# Three helices against a PsbP-like domain: a case study in recognition

The target was a PsbP C-terminal domain-containing protein from the Bacteroidota/Chlorobiota group; the PsbP family takes its name from a photosystem II protein of plants. The binder was an 88-residue, three-helix minibinder. Structures and outcomes alike were computed, never measured, and however plausible the binding effects look, they remain predictions.

Target sequence: MNTAKTILFFLILIIHNLVYGQSQSTNSEKDKIQLSDWKSLQKDEFTIKYPSNWDLDESGRMGTSFYLFSQLSDKDDIFRENINLVIQDLKGYDLTLDEYVEISEKQIKSLFYNVQVSLNDRIREGTTEYQKVIYSGEKGTLHLKFEQCYWVIGDKAFVLTLTCEENEFDNYQSIGESIFDTFEIK

Starting binder: GLEEVLIKAEKSIKKIGEEIIKEIKKQNGGKLEYDKEESLELIDEKVDKFIEENASGLSDEEKEAVKIFLQINLEIYVQNLTLLFQPK

Computed backbone of the complex, before any changes:
């Protein structure tokens, strides 16, 4: 039995009274990806699409709205690259997107050694804007690299995070960004 | 195995984090104030105890994974409650 577990990375920051999720669906198909075979997750606050061979976890674990886990590349791989969404209630904090991003960056630099920022851009898409950041950092023996998109809309922050072992980031960036591109806040 | 220990670790984060917060308050006259060095010492102590009680059958590599998982999540838990964000 493969005992590899995804090492969860919480990049976000300010978590207020999280609600744990519902039942899970898993798929152990080893095929990488077929774009025509994507599933849709429809929720009150957002929608997102993802490849059918990624495993969805809506249990609310670690305060997330969901995790999407990649398939393991072989039996000895104990790290699963993943995408998660955190929706944080900002009521009473009166934060701008700039302020939220600044807080997030401070937490990242406090948690990890040798933090390298390779992208930190404001992106406007239709009537919304978000920050896209790409970071790498080290914790113990792990070398991680992640890509995040931050939205602050109304009294909420939405944060999508792709988390990878650093040496795998280039293998997952394209599909991760394709998944991110389907994300719509309601 | 590793999966069972990680599930237990995940379920323990809130409890251990609350214990750390209580100890921070006790040591600082009831004040909840973030000090990175103090927080890391308390976290390391709790993580070592967790590993000793729950992970003795795991390989060194597996223990390291559990340790990193707990360290990251407890640091986040403490930072979120002590320093990085306060209601206005």
């Amino acid at each position: 039995m493969n005992t590899a577990k995804t090492i969860l990375f919480f990049l976000i920051l300010i978590i207020h009274n999280l609600v744990y999720g519902q039942s899970q669906s898993t798929n152990s198909e080893k095929d990488k990806i077929q774009l025509s075979d994507w599933k849709s997750l429809q929720k009150d606050e957002f929608t997102i699409k993802y490849p059918s061979n990624w495993d969805l976890d809506e249990s609310g674990r670690m305060g997330t709205s969901f995790y999407l886990f990649s398939q393991l590349s072989d039996k000895d791989d104990i790290f699963r690259e993943n995408i998660n969404l955190v929706i944080q209630d900002l009521k009473g904090y009166d934060l701008t997107l700039d302020e939220y991003v600044e807080i997030s960056e401070k937490q990242i630099k406090s948690l990890f050694y040798n933090v390298q920022v390779s992208l930190n851009d404001r992106i406007r898409e239709g009537t919304t804007e978000y920050q896209k950041v790409i970071y790498s950092g080290e914790k113990g023996t792990l070398h991680l690299k992640f890509e995040q998109c931050y939205w602050v809309i109304g009294d909420k922050a939405f944060v999508l995070t792709l988390t990878c072992e650093e040496n795998e980031f280039d293998n997952y960036q394209s599909i991760g960004e394709s998944i991110f591109d389907t994300f719509e806040i309601k | 195995g590793l999966e069972e220990v990680l599930i237990k670790a995940e379920k323990s984060i809130k409890k251990i984090g609350e214990e750390i917060i209580k100890e921070i308050k006790k040591q600082n006259g009831g004040k909840l104030e973030y000090d990175k060095e103090e927080s890391l010492e308390l976290i390391d102590e709790k993580v070592d105890k967790f590993i000793e009680e729950n992970a003795s059958g795991l390989s060194d590599e597996e223990k390291e994974a559990v340790k990193i998982f707990l360290q990251i999540n407890l640091e986040i838990y403490v930072q979120n409650l002590t320093l990085l964000f306060q209601p206005k």

The target's site combined a loop running through Phe9 to Asn17, a helix bearing Gln107, Ser110 and Leu111, and a strand region around Lys139 to Leu142. Arg61 and Met62 lay in a further loop. The surface was thus largely greasy, with positive charges at Arg61 and Lys139. In the starting model, binder helix 3 supplied most of the contacts: Ile72 and Ile76 gave greasy surface, Glu75 paired with Lys139, and Gln79 and Asn80 hydrogen-bonded to Gln107. Each variant below is compared with the running best, the most favorable design up to that point.

## 1. Leu2Tyr/Ile68Val/Lys88Gln

The Leu2Tyr/Ile68Val/Lys88Gln variant was predicted to bind more strongly, and it became the running best. Leu2, on helix 1, had no steady partner; Tyr2 lay against target His16 and Ile78. On helix 3, Val68 kept Lys139 and Leu142 but left Gly140. At the C-terminal end, Gln88 lost Lys88's contacts with Tyr93 and Asp94. The binder also shifted, and Glu64 gained a hydrogen bond to Thr141. The new aromatic surface at position 2 may have helped, though the edits were not separated.

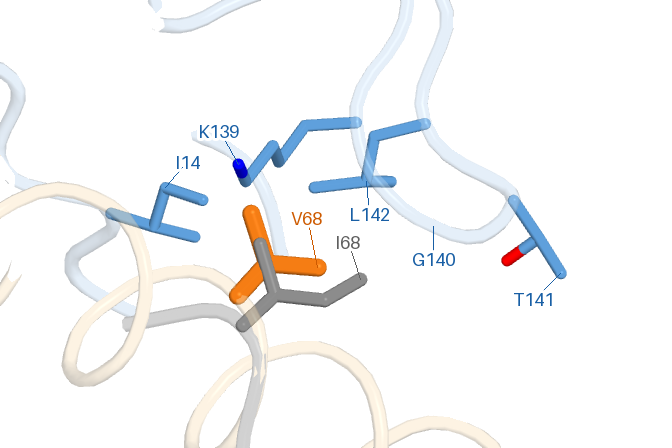
Close-up of Ile68Val near target Lys139, Gly140 and Leu142, with the old side chain gray, the new one orange and the target blue. Throughout, dashed lines are the polar contacts of just the one model drawn; the text counts only contacts that most of the models share.

## 2. Tyr2Thr/Phe85Val

Next to the running best, the Tyr2Thr/Phe85Val variant was predicted to bind the target worse, so it was not carried forward. Tyr2 had rested on target His16 and Ile78, and Phe85, in the C-terminal loop, on Ile103. Neither Thr2 nor Val85 kept a steady contact. Both replacements were smaller, which probably left greasy target surface uncovered.

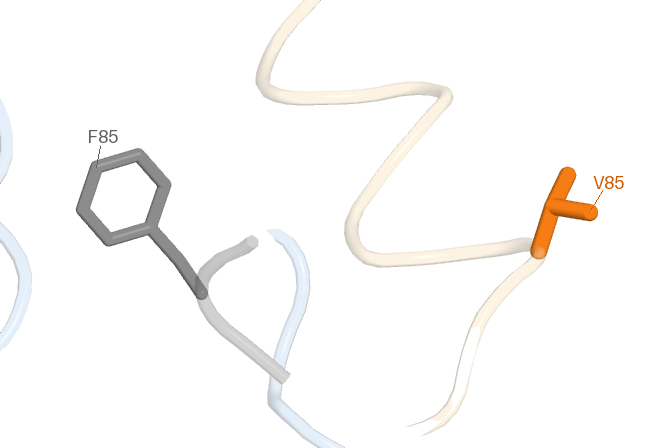
Close-up of Phe85Val, with the old binder laid onto the new pose and no target residue close enough to be drawn.

## 3. Asn80Gln/Gln86Asn

Note: Asn80Gln/Gln86Asn was expected to weaken the complex with the target, and the running best stood. On helix 3, Asn80 had hydrogen-bonded to target Gln107. The longer Gln80 instead touched Ile7 and Phe9 and hydrogen-bonded to the backbone of Leu8. Position 86, in the loop, had no steady contact before or after. The new contacts at position 80 apparently did not repay the lost one.

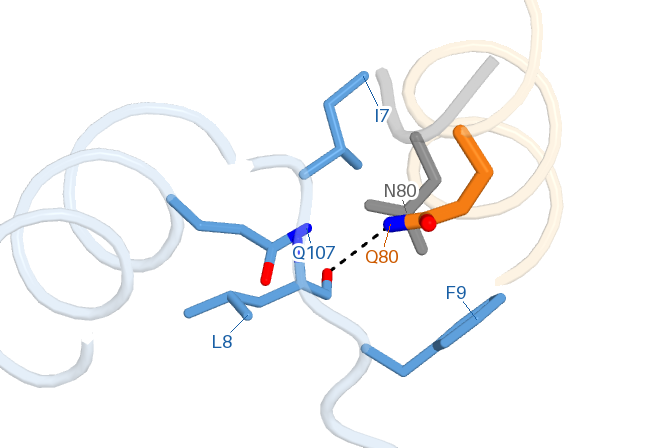
Close-up of Asn80Gln near target Ile7, Leu8, Phe9 and Gln107.

## 4. Glu3Asp/Glu64Gln/Phe69Tyr

Modeling suggested that, upon Glu3Asp/Glu64Gln/Phe69Tyr, the binder lost much of its affinity for the target; the variant was dropped. Residue 3, on helix 1, only grazed Leu18 in either form. On helix 3, Glu64 had hydrogen-bonded to Thr141, both side chain and backbone; Gln64 still touched Thr141 but lost those bonds. Residue 69 moved from Met62 to Ile14. The loss at Thr141 is a likely contributor, but the three edits came together.

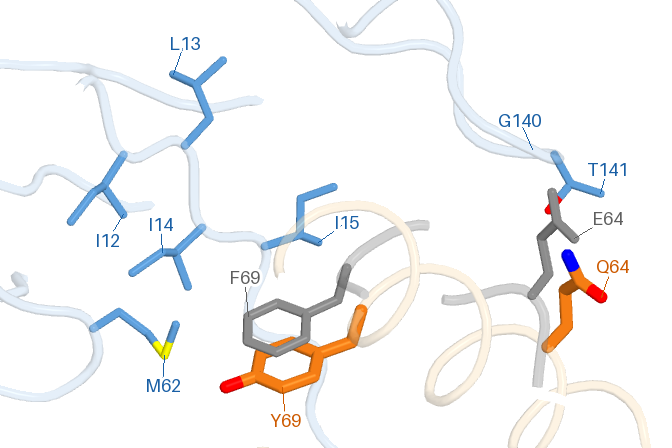
Close-up of Phe69Tyr and Glu64Gln near target Ile14, Met62 and Thr141.

## 5. Tyr2Leu/Gln27Arg/Gln79Met

Once Tyr2Leu/Gln27Arg/Gln79Met was made, the interaction with the target was predicted to be severely undermined, and the running best was kept. Leu2 lost Tyr2's contacts with His16 and Ile78. Residue 27, on helix 1, touched nothing steadily in either form. On helix 3, Gln79 had hydrogen-bonded to Gln107 and Ser110; Met79 merely lay against them and Leu111. The binder shifted, bringing Leu84 to Ile103 and Phe85 to Ala4. Methionine's side chain is a poor match for polar partners, a plausible part of the loss.

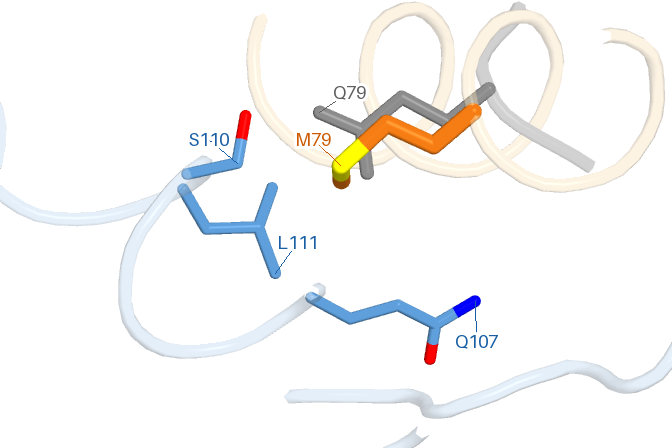
Close-up of Gln79Met near target Gln107, Ser110 and Leu111.

## 6. Leu6Gln/Lys15Glu

Variant Leu6Gln/Lys15Glu behaved in the predictions as an improved binder and became the running best. Both positions were on helix 1. Leu6 had brushed His16; Gln6 made only slight contact with Ile15 and Arg61. Residue 15 had no steady target contact in either form. The binder shifted, and Glu10 no longer packed against Arg61, though it kept a salt bridge with it. These contacts do not explain the gain.

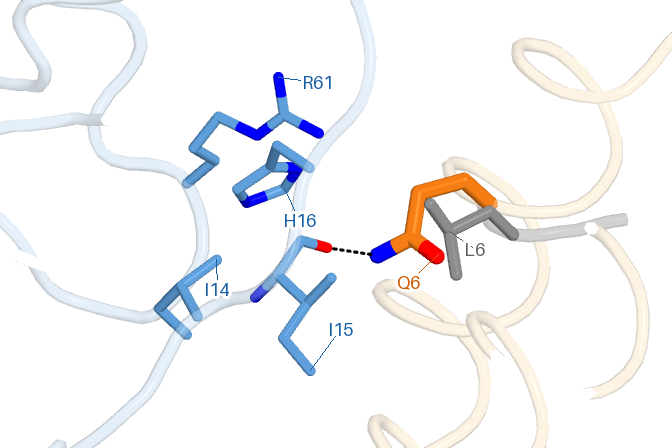
Close-up of Leu6Gln near target Ile15, His16 and Arg61.

## 7. Glu61Asn/Leu83Ile

The Glu61Asn/Leu83Ile variant was predicted to bind about as strongly as the running best, which was retained. Glu61, on helix 3, had lain against target Ile78; the shorter Asn61 scarcely reached it. Position 83, in the C-terminal loop, had no steady contact either way. The contact with Ile78 therefore seemed to contribute little.

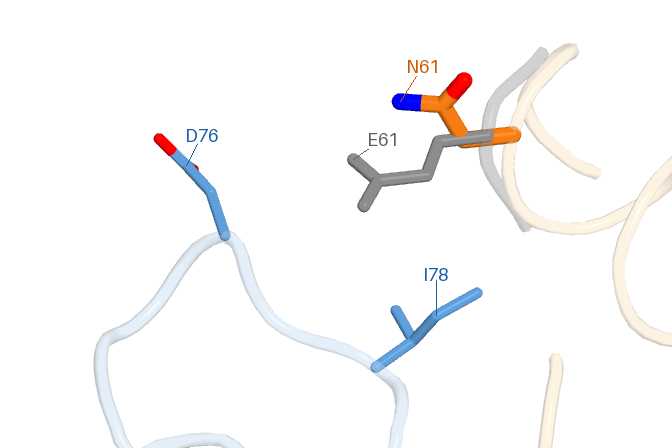
Close-up of Glu61Asn near target Asp76 and Ile78.

## 8. Glu10Thr/Glu75Asp

Next to the running best, the Glu10Thr/Glu75Asp variant was predicted to bind the target far worse and went no further. Glu10, on helix 1, had formed a salt bridge with Arg61 and touched Met62. Glu75, on helix 3, had paired with Lys139 and touched Leu111. The model of the variant was too uncertain for its new contacts to be read. Threonine has no charge to offer Arg61, which may account for part of the loss; aspartate kept its charge on a shorter side chain.

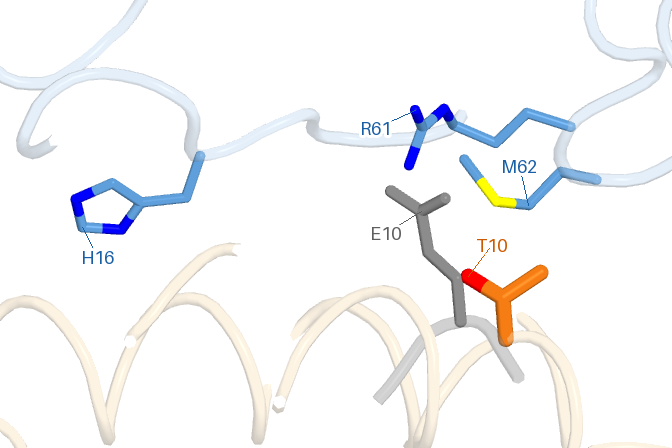
Close-up of Glu10Thr near target Arg61 and Met62.

## 9. Glu61Asp/Leu83Ile/Leu84His

Note: Glu61Asp/Leu83Ile/Leu84His was expected to leave the complex with the target essentially unchanged, and the running best remained in place. Asp61 kept the contact with Ile78. In the C-terminal loop, Ile83 came within slight reach of Thr6, while residue 84 exchanged Ile7 for Ala4. One modest contact seems to have replaced another.

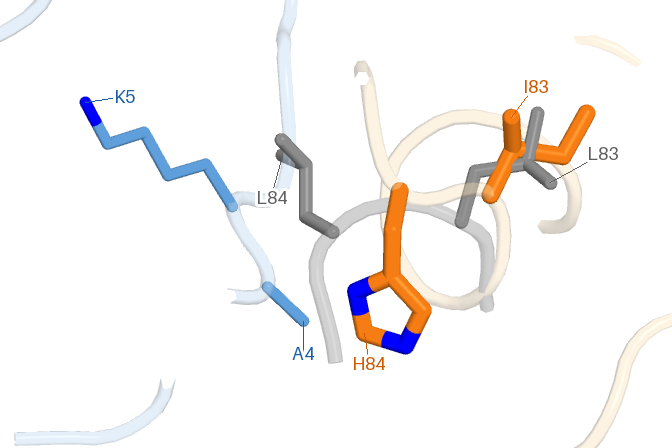
Close-up of Leu84His and Leu83Ile near target Ala4 and Lys5, with the old binder laid onto the new pose.

## 10. Ile7Gln/Glu10Gln

Modeling suggested that, upon Ile7Gln/Glu10Gln, the binder lost a great deal of affinity for the target; the running best was unchanged. Both edits fell on helix 1. Gln10 still hydrogen-bonded to Arg61 and touched Met62, but the salt bridge was gone. Ile13 gained a contact with Met62. Residue 7 had no steady contact in either form, so its share in the loss is unclear. Removing the negative charge opposite Arg61 was probably costly.

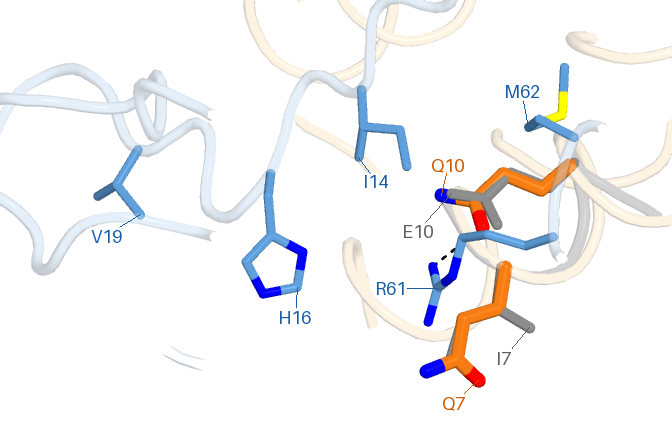
Close-up of Glu10Gln and Ile7Gln near target Arg61 and Met62.

## 11. Glu64Tyr/Asn80Trp

Once Glu64Tyr/Asn80Trp was made, the interaction with the target was predicted to be badly undermined, and the variant was set aside. Tyr64 kept the hydrogen bonds and packing at Thr141. Trp80 gave up the hydrogen bond to Gln107 and lay against Phe9 and Ile103. The bulk of tryptophan may have suited this spot poorly, but the retained contacts at Thr141 do not clear Tyr64 of blame.

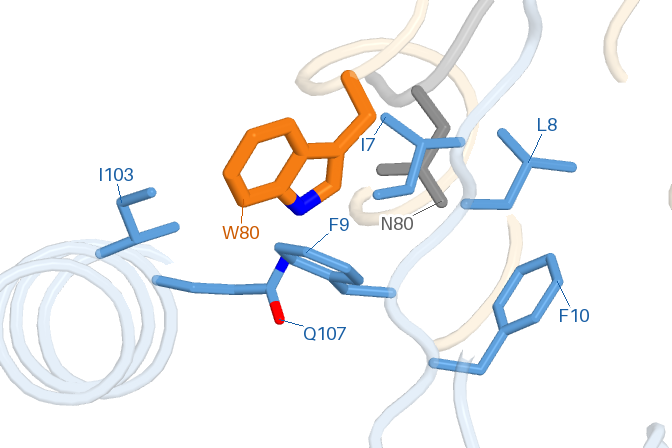
Close-up of Asn80Trp near target Phe9, Ile103 and Gln107.

## 12. Lys36Asn/Glu75Ile

Variant Lys36Asn/Glu75Ile behaved in the predictions as a severely compromised binder, and the running best was kept. Lys36, on helix 2, had hydrogen-bonded to the backbone of Ser110; Glu75 had paired with Lys139 and touched Leu111. No reliable arrangement emerged for the variant. Isoleucine can neither pair with nor hydrogen-bond to Lys139 through its side chain, a likely handicap, though Lys36Asn may also have contributed.

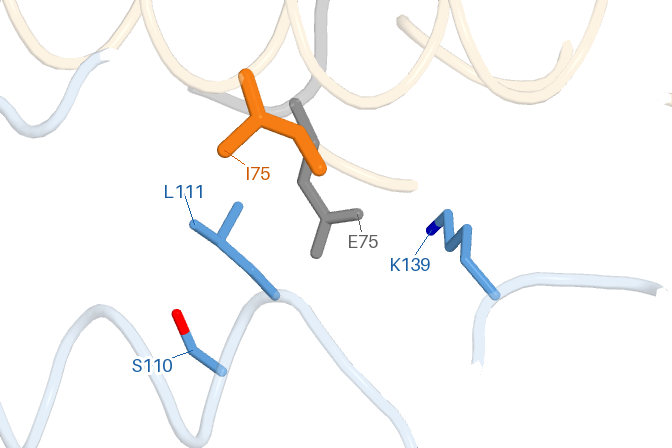
Close-up of Glu75Ile near target Ser110, Leu111 and Lys139.

## 13. Glu3Trp/Glu61Asn/Val68Gln

The Glu3Trp/Glu61Asn/Val68Gln variant was predicted to bind far less strongly, so it was not adopted. Trp3 gained contact with Asn17, and Asn61 only grazed Tyr20 and Ile78. Gln68 hydrogen-bonded to Thr141 and kept Leu142 but lost Lys139. Meanwhile Glu64 lost every contact with Thr141, and Phe69 gained Ile15. Polar Gln68 seems to have taken Glu64's partner without matching its value.

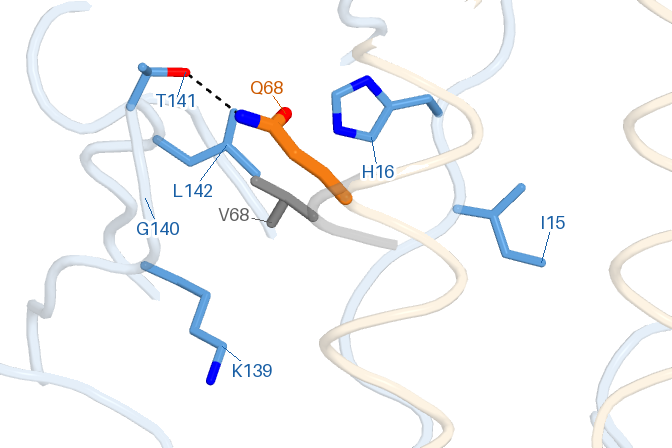
Close-up of Val68Gln near target Lys139, Thr141 and Leu142.

## 14. Glu61Lys/Ile72Asp

Next to the running best, the Glu61Lys/Ile72Asp variant was predicted to bind the target far worse, and it was discarded. Ile72, in helix 3, had lain against Phe112 and Lys139, and Glu61 against Ile78. The variant's placement was too doubtful to read. A charged aspartate facing aromatic Phe112 is a probable problem, though Glu61Lys was not tested apart.

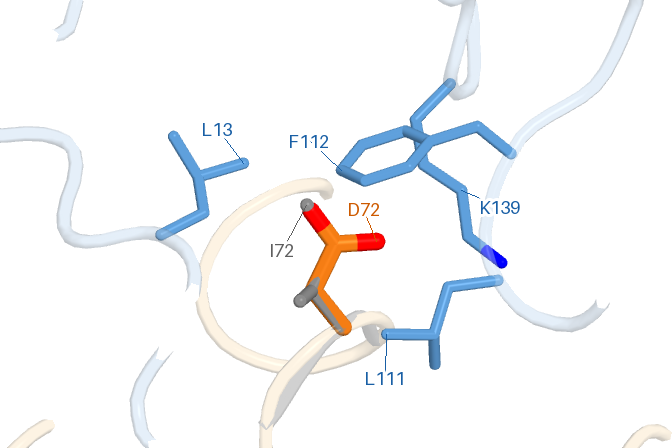
Close-up of Ile72Asp near target Phe112 and Lys139, with the variant laid onto the earlier design's pose.

## 15. Ile13Val/Glu64Lys/Asn80Lys

Note: Ile13Val/Glu64Lys/Asn80Lys was expected to weaken the complex with the target greatly, leaving the running best as it was. Ile13, on helix 1, had only brushed Met62. Glu64 had held Thr141 by hydrogen bonds, and Asn80 had held Gln107. The modeled pose was not dependable enough to show what replaced them. Reversing the charge at position 64 may have been harmful, but the edits cannot be told apart.

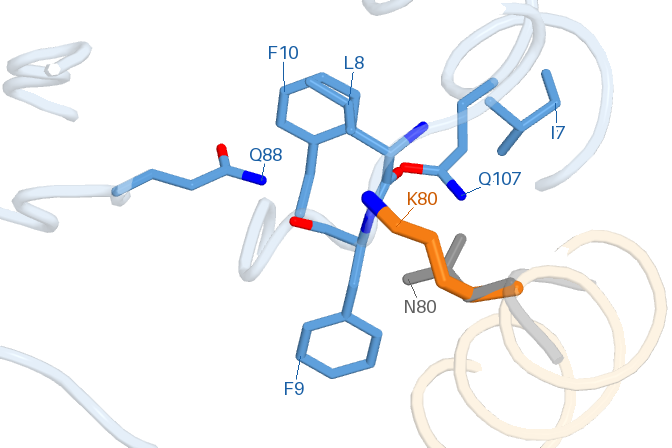
Close-up of Asn80Lys near target Leu8, Phe9 and Gln107, with the variant laid onto the earlier design's pose.

## 16. Glu75Gln/Leu83Tyr

Modeling suggested that, upon Glu75Gln/Leu83Tyr, the binder roughly retained its affinity for the target; the running best was not replaced. Gln75 lost the salt bridge but hydrogen-bonded to Lys139 and to the backbone of Ser110, still touching Leu111. Tyr83 found no steady partner. The binder shifted: Tyr2 hydrogen-bonded to the backbone of Ile15 and touched His16, and Phe69 reached Leu13. The hydrogen bonds of Gln75 may have offset the missing charge.

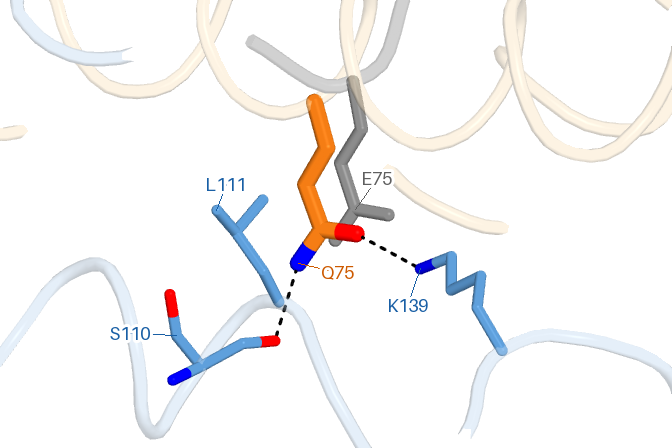
Close-up of Glu75Gln near target Ser110, Leu111 and Lys139.

## 17. Leu40Glu/Leu83Lys

Once Leu40Glu/Leu83Lys was made, the interaction with the target was predicted to be strengthened, and this variant became the running best. Neither leucine had a steady target contact. Glu40, on helix 2, grazed Tyr113, and Lys83 grazed Asn2 and Ala4. With a shift of the binder, Tyr2 settled on His16, Ala65 on Ile15 and Phe69 on Leu13. These greasy contacts may matter more than the two slight ones.

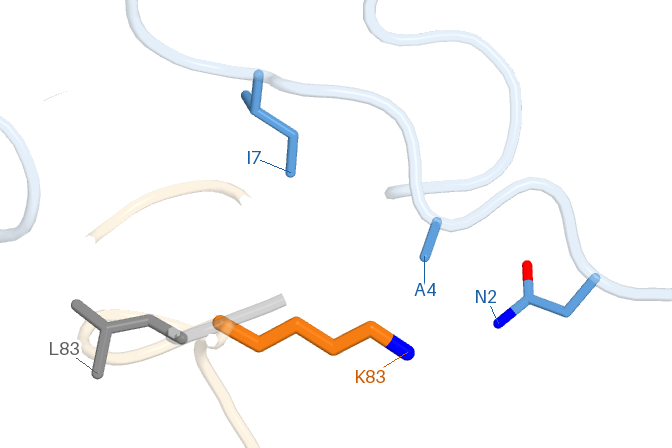
Close-up of Leu83Lys near target Asn2 and Ala4.

## 18. Ile72Leu/Asn80Lys

Variant Ile72Leu/Asn80Lys behaved in the predictions as a binder roughly equivalent to the running best, and it was not carried forward. Leu72 kept Phe112 and Lys139 and added Leu13 and Leu111. Lys80 lost Asn80's hydrogen bond to Gln107 and its contacts with Thr6 and Leu8. The contacts of Tyr2 with His16, Ala65 with Ile15 and Phe69 with Leu13 also disappeared. Leucine's added greasy contacts may have balanced these losses.

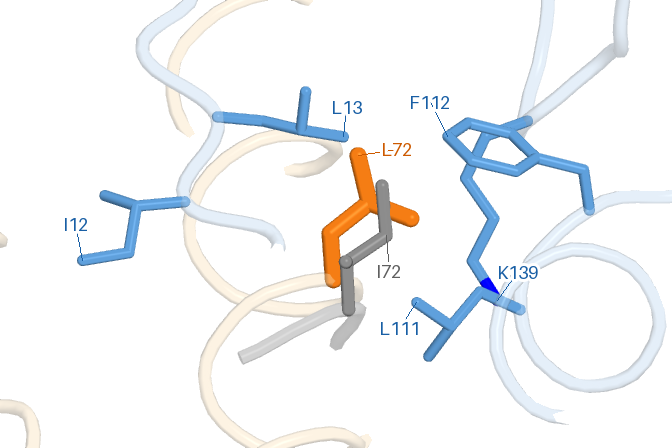
Close-up of Ile72Leu near target Leu13, Leu111, Phe112 and Lys139.

## The overall best

The best design was the Leu40Glu/Leu83Lys variant, which also carried Leu2Tyr, Ile68Val, Lys88Gln, Leu6Gln and Lys15Glu. It was predicted to bind far better than the starting binder.

Final binder: GYEEVQIKAEKSIKEIGEEIIKEIKKQNGGKLEYDKEESEELIDEKVDKFIEENASGLSDEEKEAVKVFLQINLEIYVQNLTKLFQPQ

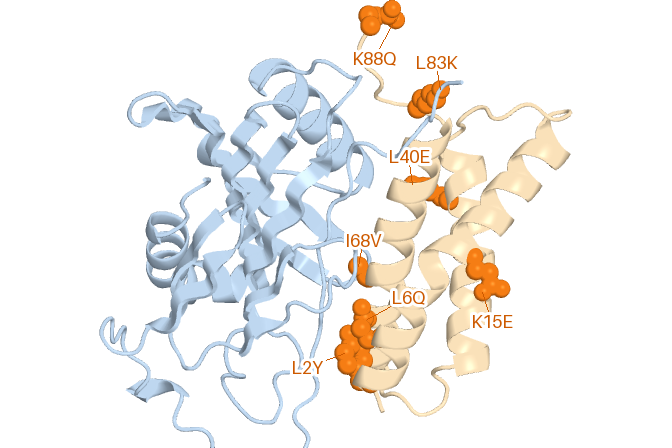
The whole final complex, with the target pale blue, the binder pale orange and the side chains that differ from the start shown as orange spheres.

## What this target wants from a binder

The predictions favor a greasy helix 3 flanked by well-placed polar groups. Position 72 wants an aliphatic side chain against Phe112: leucine was tolerated, whereas aspartate appeared in a much weaker variant. Valine served at 68, and Tyr2 offered aromatic surface that neither threonine nor leucine replaced.

Glutamate is favored at 10, opposite Arg61, and at 64, beside Thr141; every replacement tried there came with a large predicted loss, always alongside other edits. Position 75 needs a partner for Lys139, and glutamine sufficed where isoleucine did not. Gln79 suits Gln107 and Ser110. Asn80 is a sound default, although lysine was tolerated alongside Ile72Leu.

Positions 61 and 83 look more forgiving, though lysine at 61 was tried only in a pair predicted to do far worse. Best avoided are a charge at 72, the loss of negative charge at 10 and bulky tryptophan at 80, with the caution that none of these was tested alone.